How does a small helical protein grip a surface of β-strands and loops where greasy side chains lie next to charged ones? It has to cover the nonpolar patches while leaving nearby charges with a partner or access to water. The target here is a PAAR repeat-containing protein from Actinomycetota, possibly a single domain of it, and the binder is an 87-residue minibinder. Every structure and every effect on binding described below is computed, and none is measured.

Target sequence: MSTLVKPGTRYKSTVCDTEVIIVKPASAAIDLRCGGHPVVQVGEEAPAGLTLDPAFSAGTPLGKRFADPESGLELLATKAGAGSLSIGDVPLPLKDAKPLPSSD

Starting binder: SNESKRAIKQLRALVKAFAKEGDVEGLEILANFFPPFFESEKNFERHFKKLERIAKKEGSKKFLRFFKKFHKRFRAKFLRMMKKKNQ

In silico complex, binder last:
Amino acid sequence: MSTLVKPGTRYKSTVCDTEVIIVKPASAAIDLRCGGHPVVQVGEEAPAGLTLDPAFSAGTPLGKRFADPESGLELLATKAGAGSLSIGDVPLPLKDAKPLPSSD
Amino acid sequence: SNESKRAIKQLRALVKAFAKEGDVEGLEILANFFPPFFESEKNFERHFKKLERIAKKEGSKKFLRFFKKFHKRFRAKFLRMMKKKNQ
């Protein structure tokens, strides 16, 4: 399920404690997930009975930024959680991860 | 309020994390996007004194300098929000 995200909007995981704030929007609607399940806006009721998908259980560290260069999405983790972030089934990488090899 | 208490706890944890990493860009993001859920100016200043202690304890001198800029920007945002509520 894809959603058009807006800057400053807060989202939460439905299966762990992860929360994020959108810093830069995606160019189109995206399927933002945490722990294998679509996120919901902070303040909205999460579906009952969902469980963390072990394939997406690497965690979300507090205060780290995540970005998808293809869509332009950037977000900040405002609360840590056990689930990892993805767009659909594709993991959402840390923004500050150094690409290798880097020229000067 | 419940939202205010959660927001303050979140903000405290983020400032501590940014201080430990020297992440001044993170402070800029908070100034831009984090909502100023404070109940009064006195409440705001009390909590920001606690945040400054964290910044001083956990961060570098450089980080503390940027934290003071963040404090100023966030106060301005809070005061604008309070003014709108009273209109």

In the starting model, the binder's first helix lays L14 and F18 across the target's L62, G63, L76 and T78. Its second helix brings I29 and F33 onto a neighboring stretch that includes the target's P7, I21 and V23. The target's R10 and R65 flank these contacts. Each trial makes one edit to the binder and is compared with the best design so far.

## Trial 1: A17L

Alanine 17, in the binder's first helix, only grazes the target's L62. What does the longer side chain of A17L do?

It is predicted to strengthen binding, and the edit is carried forward. L17 packs against the target's L62, although binder F18 loses its contact with target L76. Leucine probably spans a gap that alanine leaves open, burying more nonpolar surface.

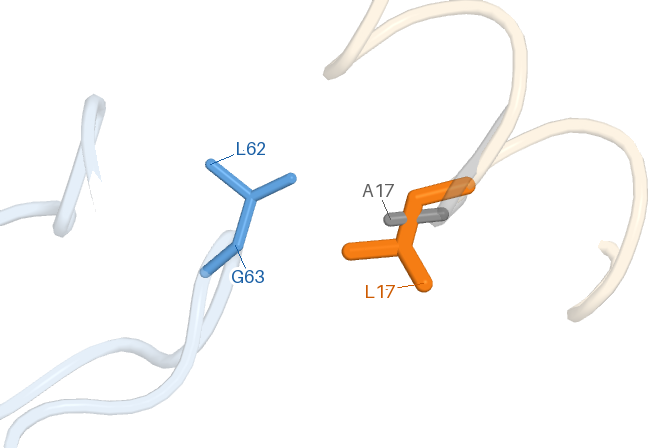
A17L beside the target's L62 and G63, with the old side chain in gray, the new one in orange and target residues in blue. In every panel, a dashed line is a polar contact in that particular model; some don't hold up in repeat predictions, and the text doesn't count them.

## Trial 2: E25Y

In the second helix, E25 forms salt bridges with the target's R65 and K95 but also sits near the like-charged E74. How does E25Y, which trades charge for a ring, compare?

Predicted affinity stays about the same, and E25 is kept. The tyrosine gives up the salt bridges and packs on the target's K98. New packing and relief from repulsion may offset the lost attraction.

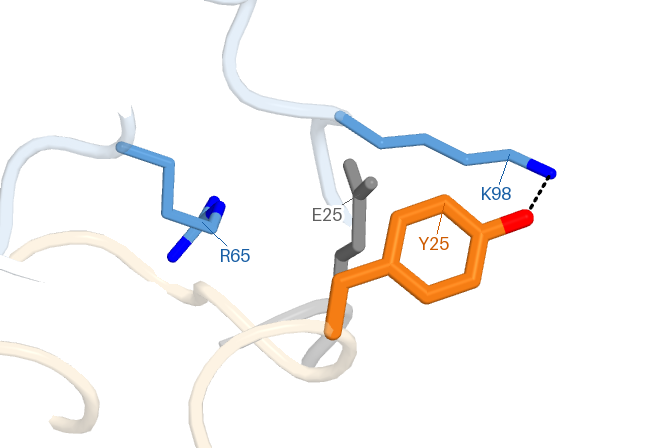
E25Y with the target's R65 and K98, the old binder superimposed on the new pose.

## Trial 3: L30F

L30, also in the second helix, just brushes the target's L76. What happens with the bulkier L30F?

The result is a large predicted loss. F30 makes no steady contact with the target, and nearby contacts shift: binder F18 leaves target G63, and binder E25 loses its salt bridge to target R65. The ring may fit poorly here and displace its neighbors.

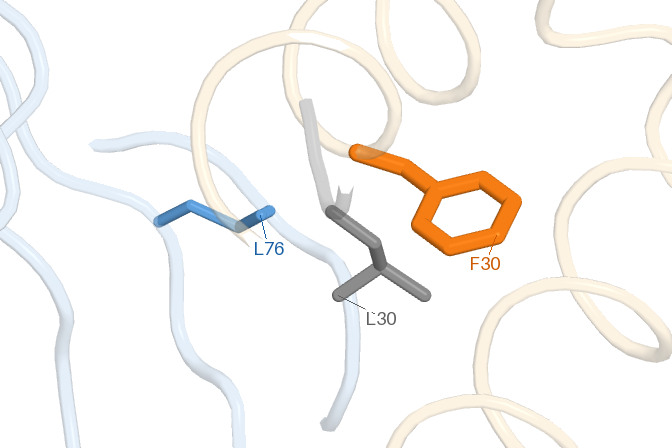
L30F and the target's L76.

## Trial 4: D23E

D23, in the loop between the first two helices, makes a salt bridge with the target's R65. D23E keeps the charge and adds a methylene group. Does length matter?

This edit is predicted to diminish binding sharply. E23 hardly reaches R65, and the salt bridge is gone. The pairing seems to depend on the shorter aspartate placing its carboxylate at the right distance and angle.

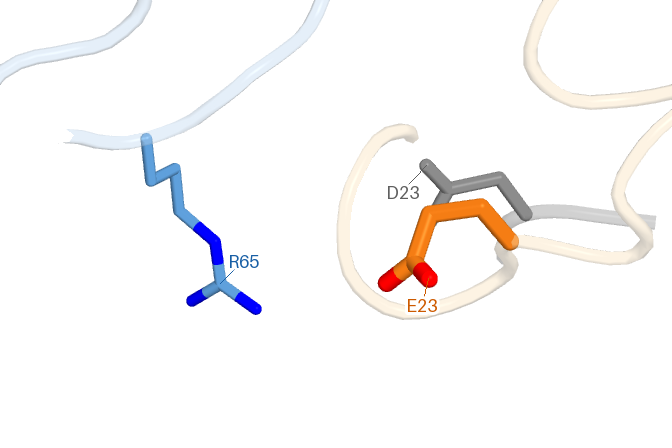
D23E and the target's R65.

## Trial 5: D23R

Starting again from the aspartate paired with the target's R65, what does reversing the charge with D23R do?

Predicted affinity decreases, though less than with glutamate, so D23 stays. R23 hydrogen-bonds to the backbone of the target's G63 but lies near the positive K64. Both replacements forfeit the salt bridge to R65, which is the likely shared cost. The new hydrogen bond may soften it here.

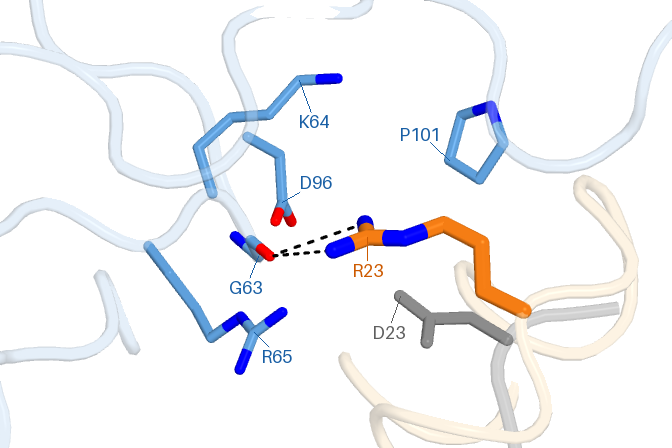
D23R among the target's G63, K64, R65, D96 and P101.

## Trial 6: P35V

P35, in the second helix, packs on the target's R10. How does the design respond when P35V removes the proline ring?

The calculation shows no real preference, and proline is retained. V35 has no steady target contact, while binder Q10 gains hydrogen bonds to the target's R10 and T78. Either the proline contact contributes little or these bonds make up for it.

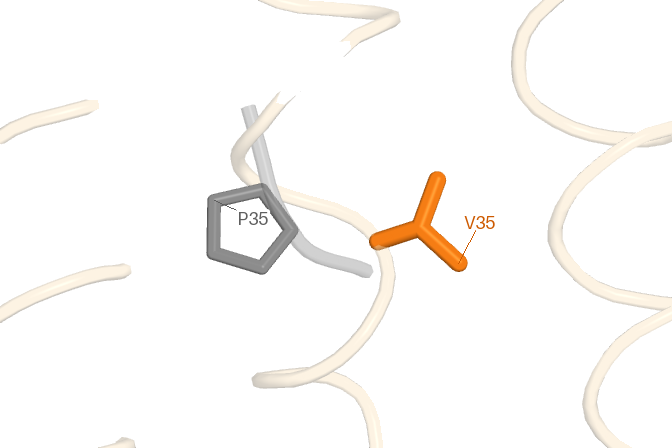
P35V, with the old binder superimposed on the new pose and no target residue near enough to draw.

## Trial 7: L17I

L17 rests against the target's L62. L17I keeps the size but moves the branch closer to the backbone. Are the two isomers interchangeable?

Isoleucine is predicted to weaken binding, so leucine remains. I17 still packs on L62, but binder E25 loses its salt bridges to the target's R65 and K95. Those losses are an incomplete explanation, since E25Y gives them up at no net cost. Leucine's shape may simply seat the helix better than either isoleucine or the small alanine.

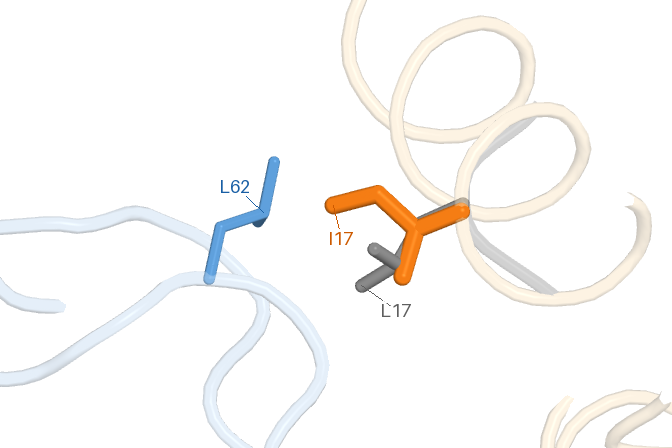
L17I and the target's L62, the old binder superimposed on the new pose.

## Trial 8: F18A

The ring of F18, in the first helix, lies over the target's G63. What follows when F18A cuts it back to a methyl group?

Predicted binding is essentially unchanged, and the edit is not kept. A18 makes no steady target contact, while binder Q10 gains contacts with the target's R10 and T78, and binder K62 packs on target L100. The ring appears dispensable, perhaps because the interface adjusts elsewhere.

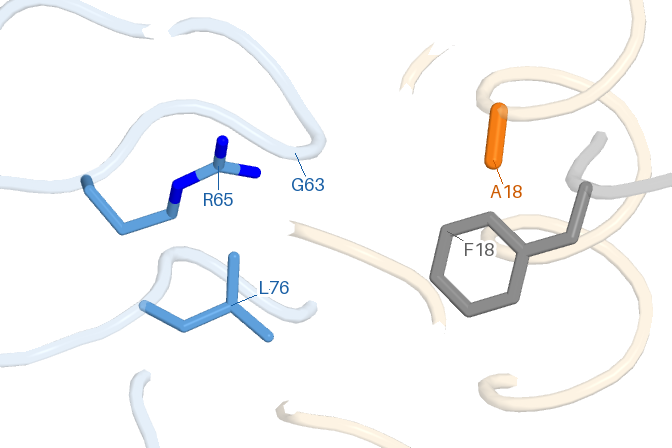
F18A with the target's G63, R65 and L76.

## Trial 9: F33I

F33, in the second helix, covers the target's P7, G8, I21 and V23. What is the effect of the smaller, aliphatic F33I?

There is no clear predicted gain or loss, so F33 stays. I33 keeps the contacts with P7 and I21, and the binder's adjacent F34 now packs on I21 too. This patch seems to accept more than one arrangement of nonpolar side chains.

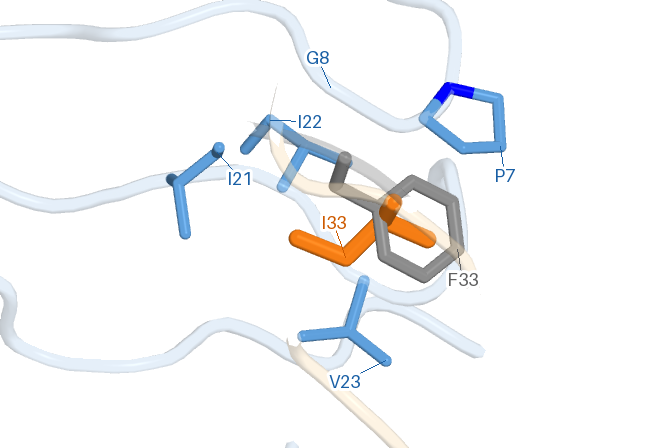
F33I with the target's P7, G8, I21, I22 and V23.

## Trial 10: F34L

Next door, F34 makes only glancing contact with the target's I21 and T78. How does F34L fare?

It is disfavored by the calculation and set aside. L34 still skims I21 but no longer T78, and binder P35 comes off the target's R10. These small changes do not readily explain the result. The ring may help support the binder's own helices.

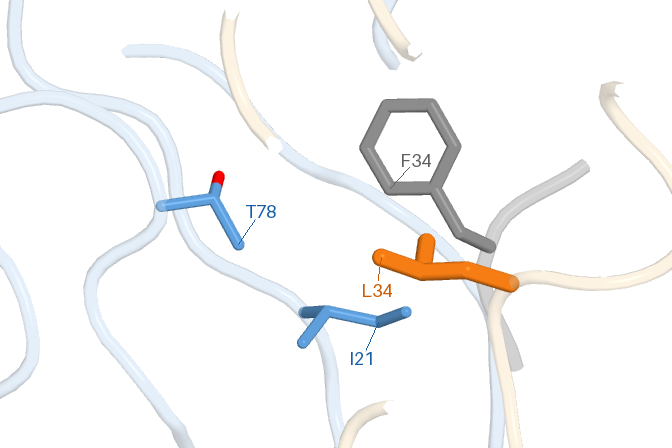
F34L with the target's I21 and T78.

## Trial 11: G26A

G26, early in the second helix, lightly touches the target's R65. Alanine generally suits a helix better than glycine, but adds a methyl group. Which way does G26A go?

The edit brings a predicted loss, and glycine is kept. A26 touches R65 just as lightly and no contacts disappear, so the cause is unclear. One possibility is that even a methyl group crowds the approach to this arginine.

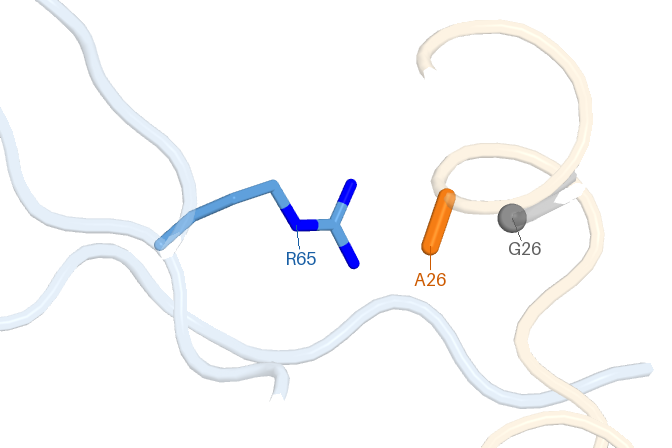
G26A and the target's R65.

## Trial 12: F18L

Back at the phenylalanine that covers the target's G63, what does the medium-sized F18L do?

Predicted affinity decreases steeply, and F18 remains. L18 scarcely touches G63, binder L17 moves onto it, and binder Q10 loses its hydrogen bond to the target's E19. Since alanine is tolerated, losing the ring cannot be the whole reason. Branched leucine may nudge the helix in a way that neither a flat ring nor a methyl group does.

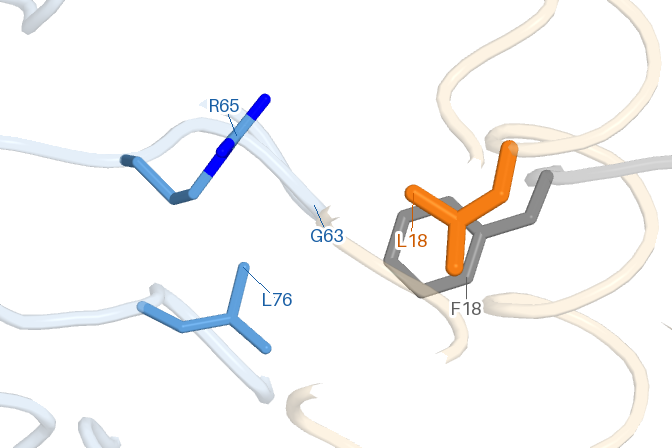
F18L with the target's G63, R65 and L76.

## Trial 13: R6E

R6, in the first helix, forms a salt bridge with the target's E19 while sitting close to the positive R10. How does the charge reversal R6E play out?

The calculation rates the two about equally, so R6 is retained. E6 pairs with the target's K79 instead. With both charges available on this part of the target, one salt bridge apparently substitutes for another.

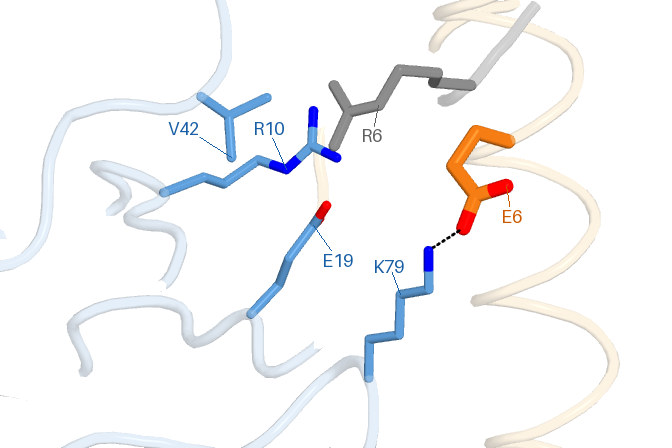
R6E among the target's R10, E19, V42 and K79.

## Trial 14: E3L

E3, near the start of the first helix, pairs with the target's R10 in the starting model but has no steady target contact in the best design so far. What does the nonpolar E3L do here?

It is predicted to boost binding and is carried forward. L3 packs on the target's G43, and its backbone hydrogen-bonds to R10. Binder Q10 also gains a hydrogen bond and packing with target T78. Leucine probably anchors the end of the helix on the exposed glycine backbone, where glutamate contributes little.

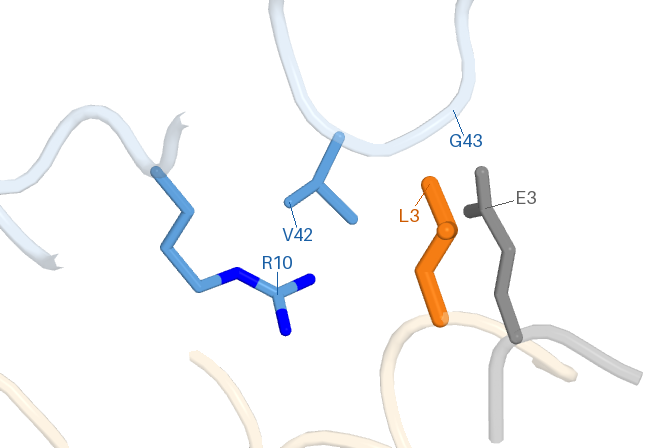
E3L with the target's R10, V42 and G43.

## Trial 15: F37D

F37, in the second helix, packs on the target's R10. F37D offers that arginine a negative charge in place of a ring. Which does it prefer?

Aspartate is predicted to weaken binding, so the ring stays. D37 makes only faint contact with R10 and no salt bridge, and the hydrogen bond from the binder's L3 backbone to R10 is lost. Phenylalanine may hold the arginine in position, while aspartate seems too short to engage it.

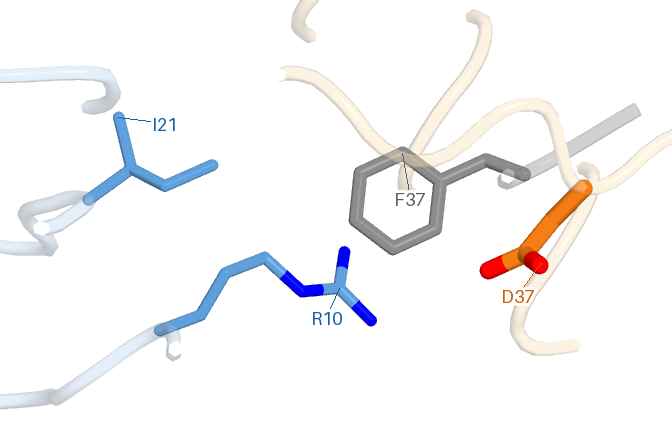
F37D with the target's R10 and I21.

## Trial 16: K56E

K56, in the binder's third helix, has no steady contact with the target. Does reversing its charge with K56E matter?

Predicted binding hardly moves, and the edit is not adopted. E56 makes no steady contact either, as expected for a position away from the interface.

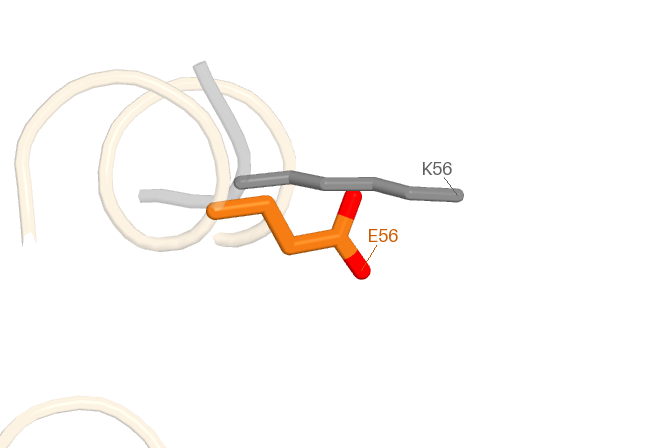
K56E, with no target residue near enough to draw.

## The final design

The best design overall is E3L+A17L. Its predicted binding is far stronger than that of the start, and its interface is modelled with confidence.

Final binder: SNLSKRAIKQLRALVKLFAKEGDVEGLEILANFFPPFFESEKNFERHFKKLERIAKKEGSKKFLRFFKKFHKRFRAKFLRMMKKKNQ

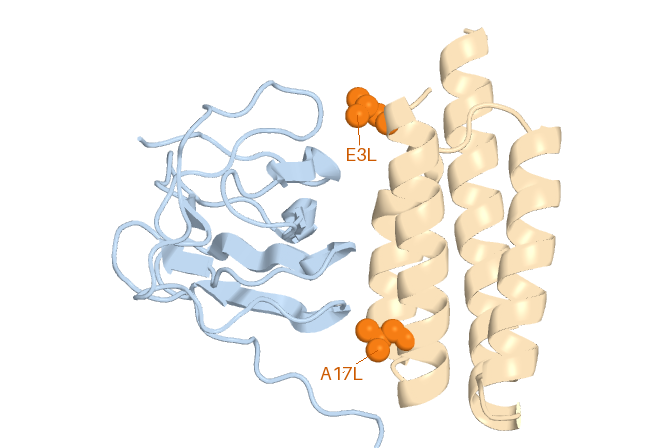
The whole final complex, with the target in pale blue, the binder in pale orange and the side chains that differ from the start as orange spheres.

## What this target wants

The predictions favor leucine at binder position 17, against the target's L62, and at position 3, against its G43. Between them in the model, binder L14 packs on the target's L62 and T78, and binder Q10 hydrogen-bonds to its E19 and T78. Binder I29 packs on target R65, and binder V24 and F66 meet target L100, but none of these five supporting positions is tested by an edit.

The target's two arginines call for different partners. Around R65, the calculation favors aspartate at binder position 23 and glycine at 26. Against R10, it favors an aromatic ring at 37 over a short acid. It also prefers leucine at 30 and phenylalanine at 34, although both lie only at the fringe of contact.

Binder position 33 accepts either nonpolar side chain tried, position 18 accepts phenylalanine or alanine, and positions 6, 25, 35 and 56 tolerate the edits made there. What the predictions most strongly warn against are seemingly mild swaps that alter reach or shape: glutamate at 23, phenylalanine at 30 and leucine at 18.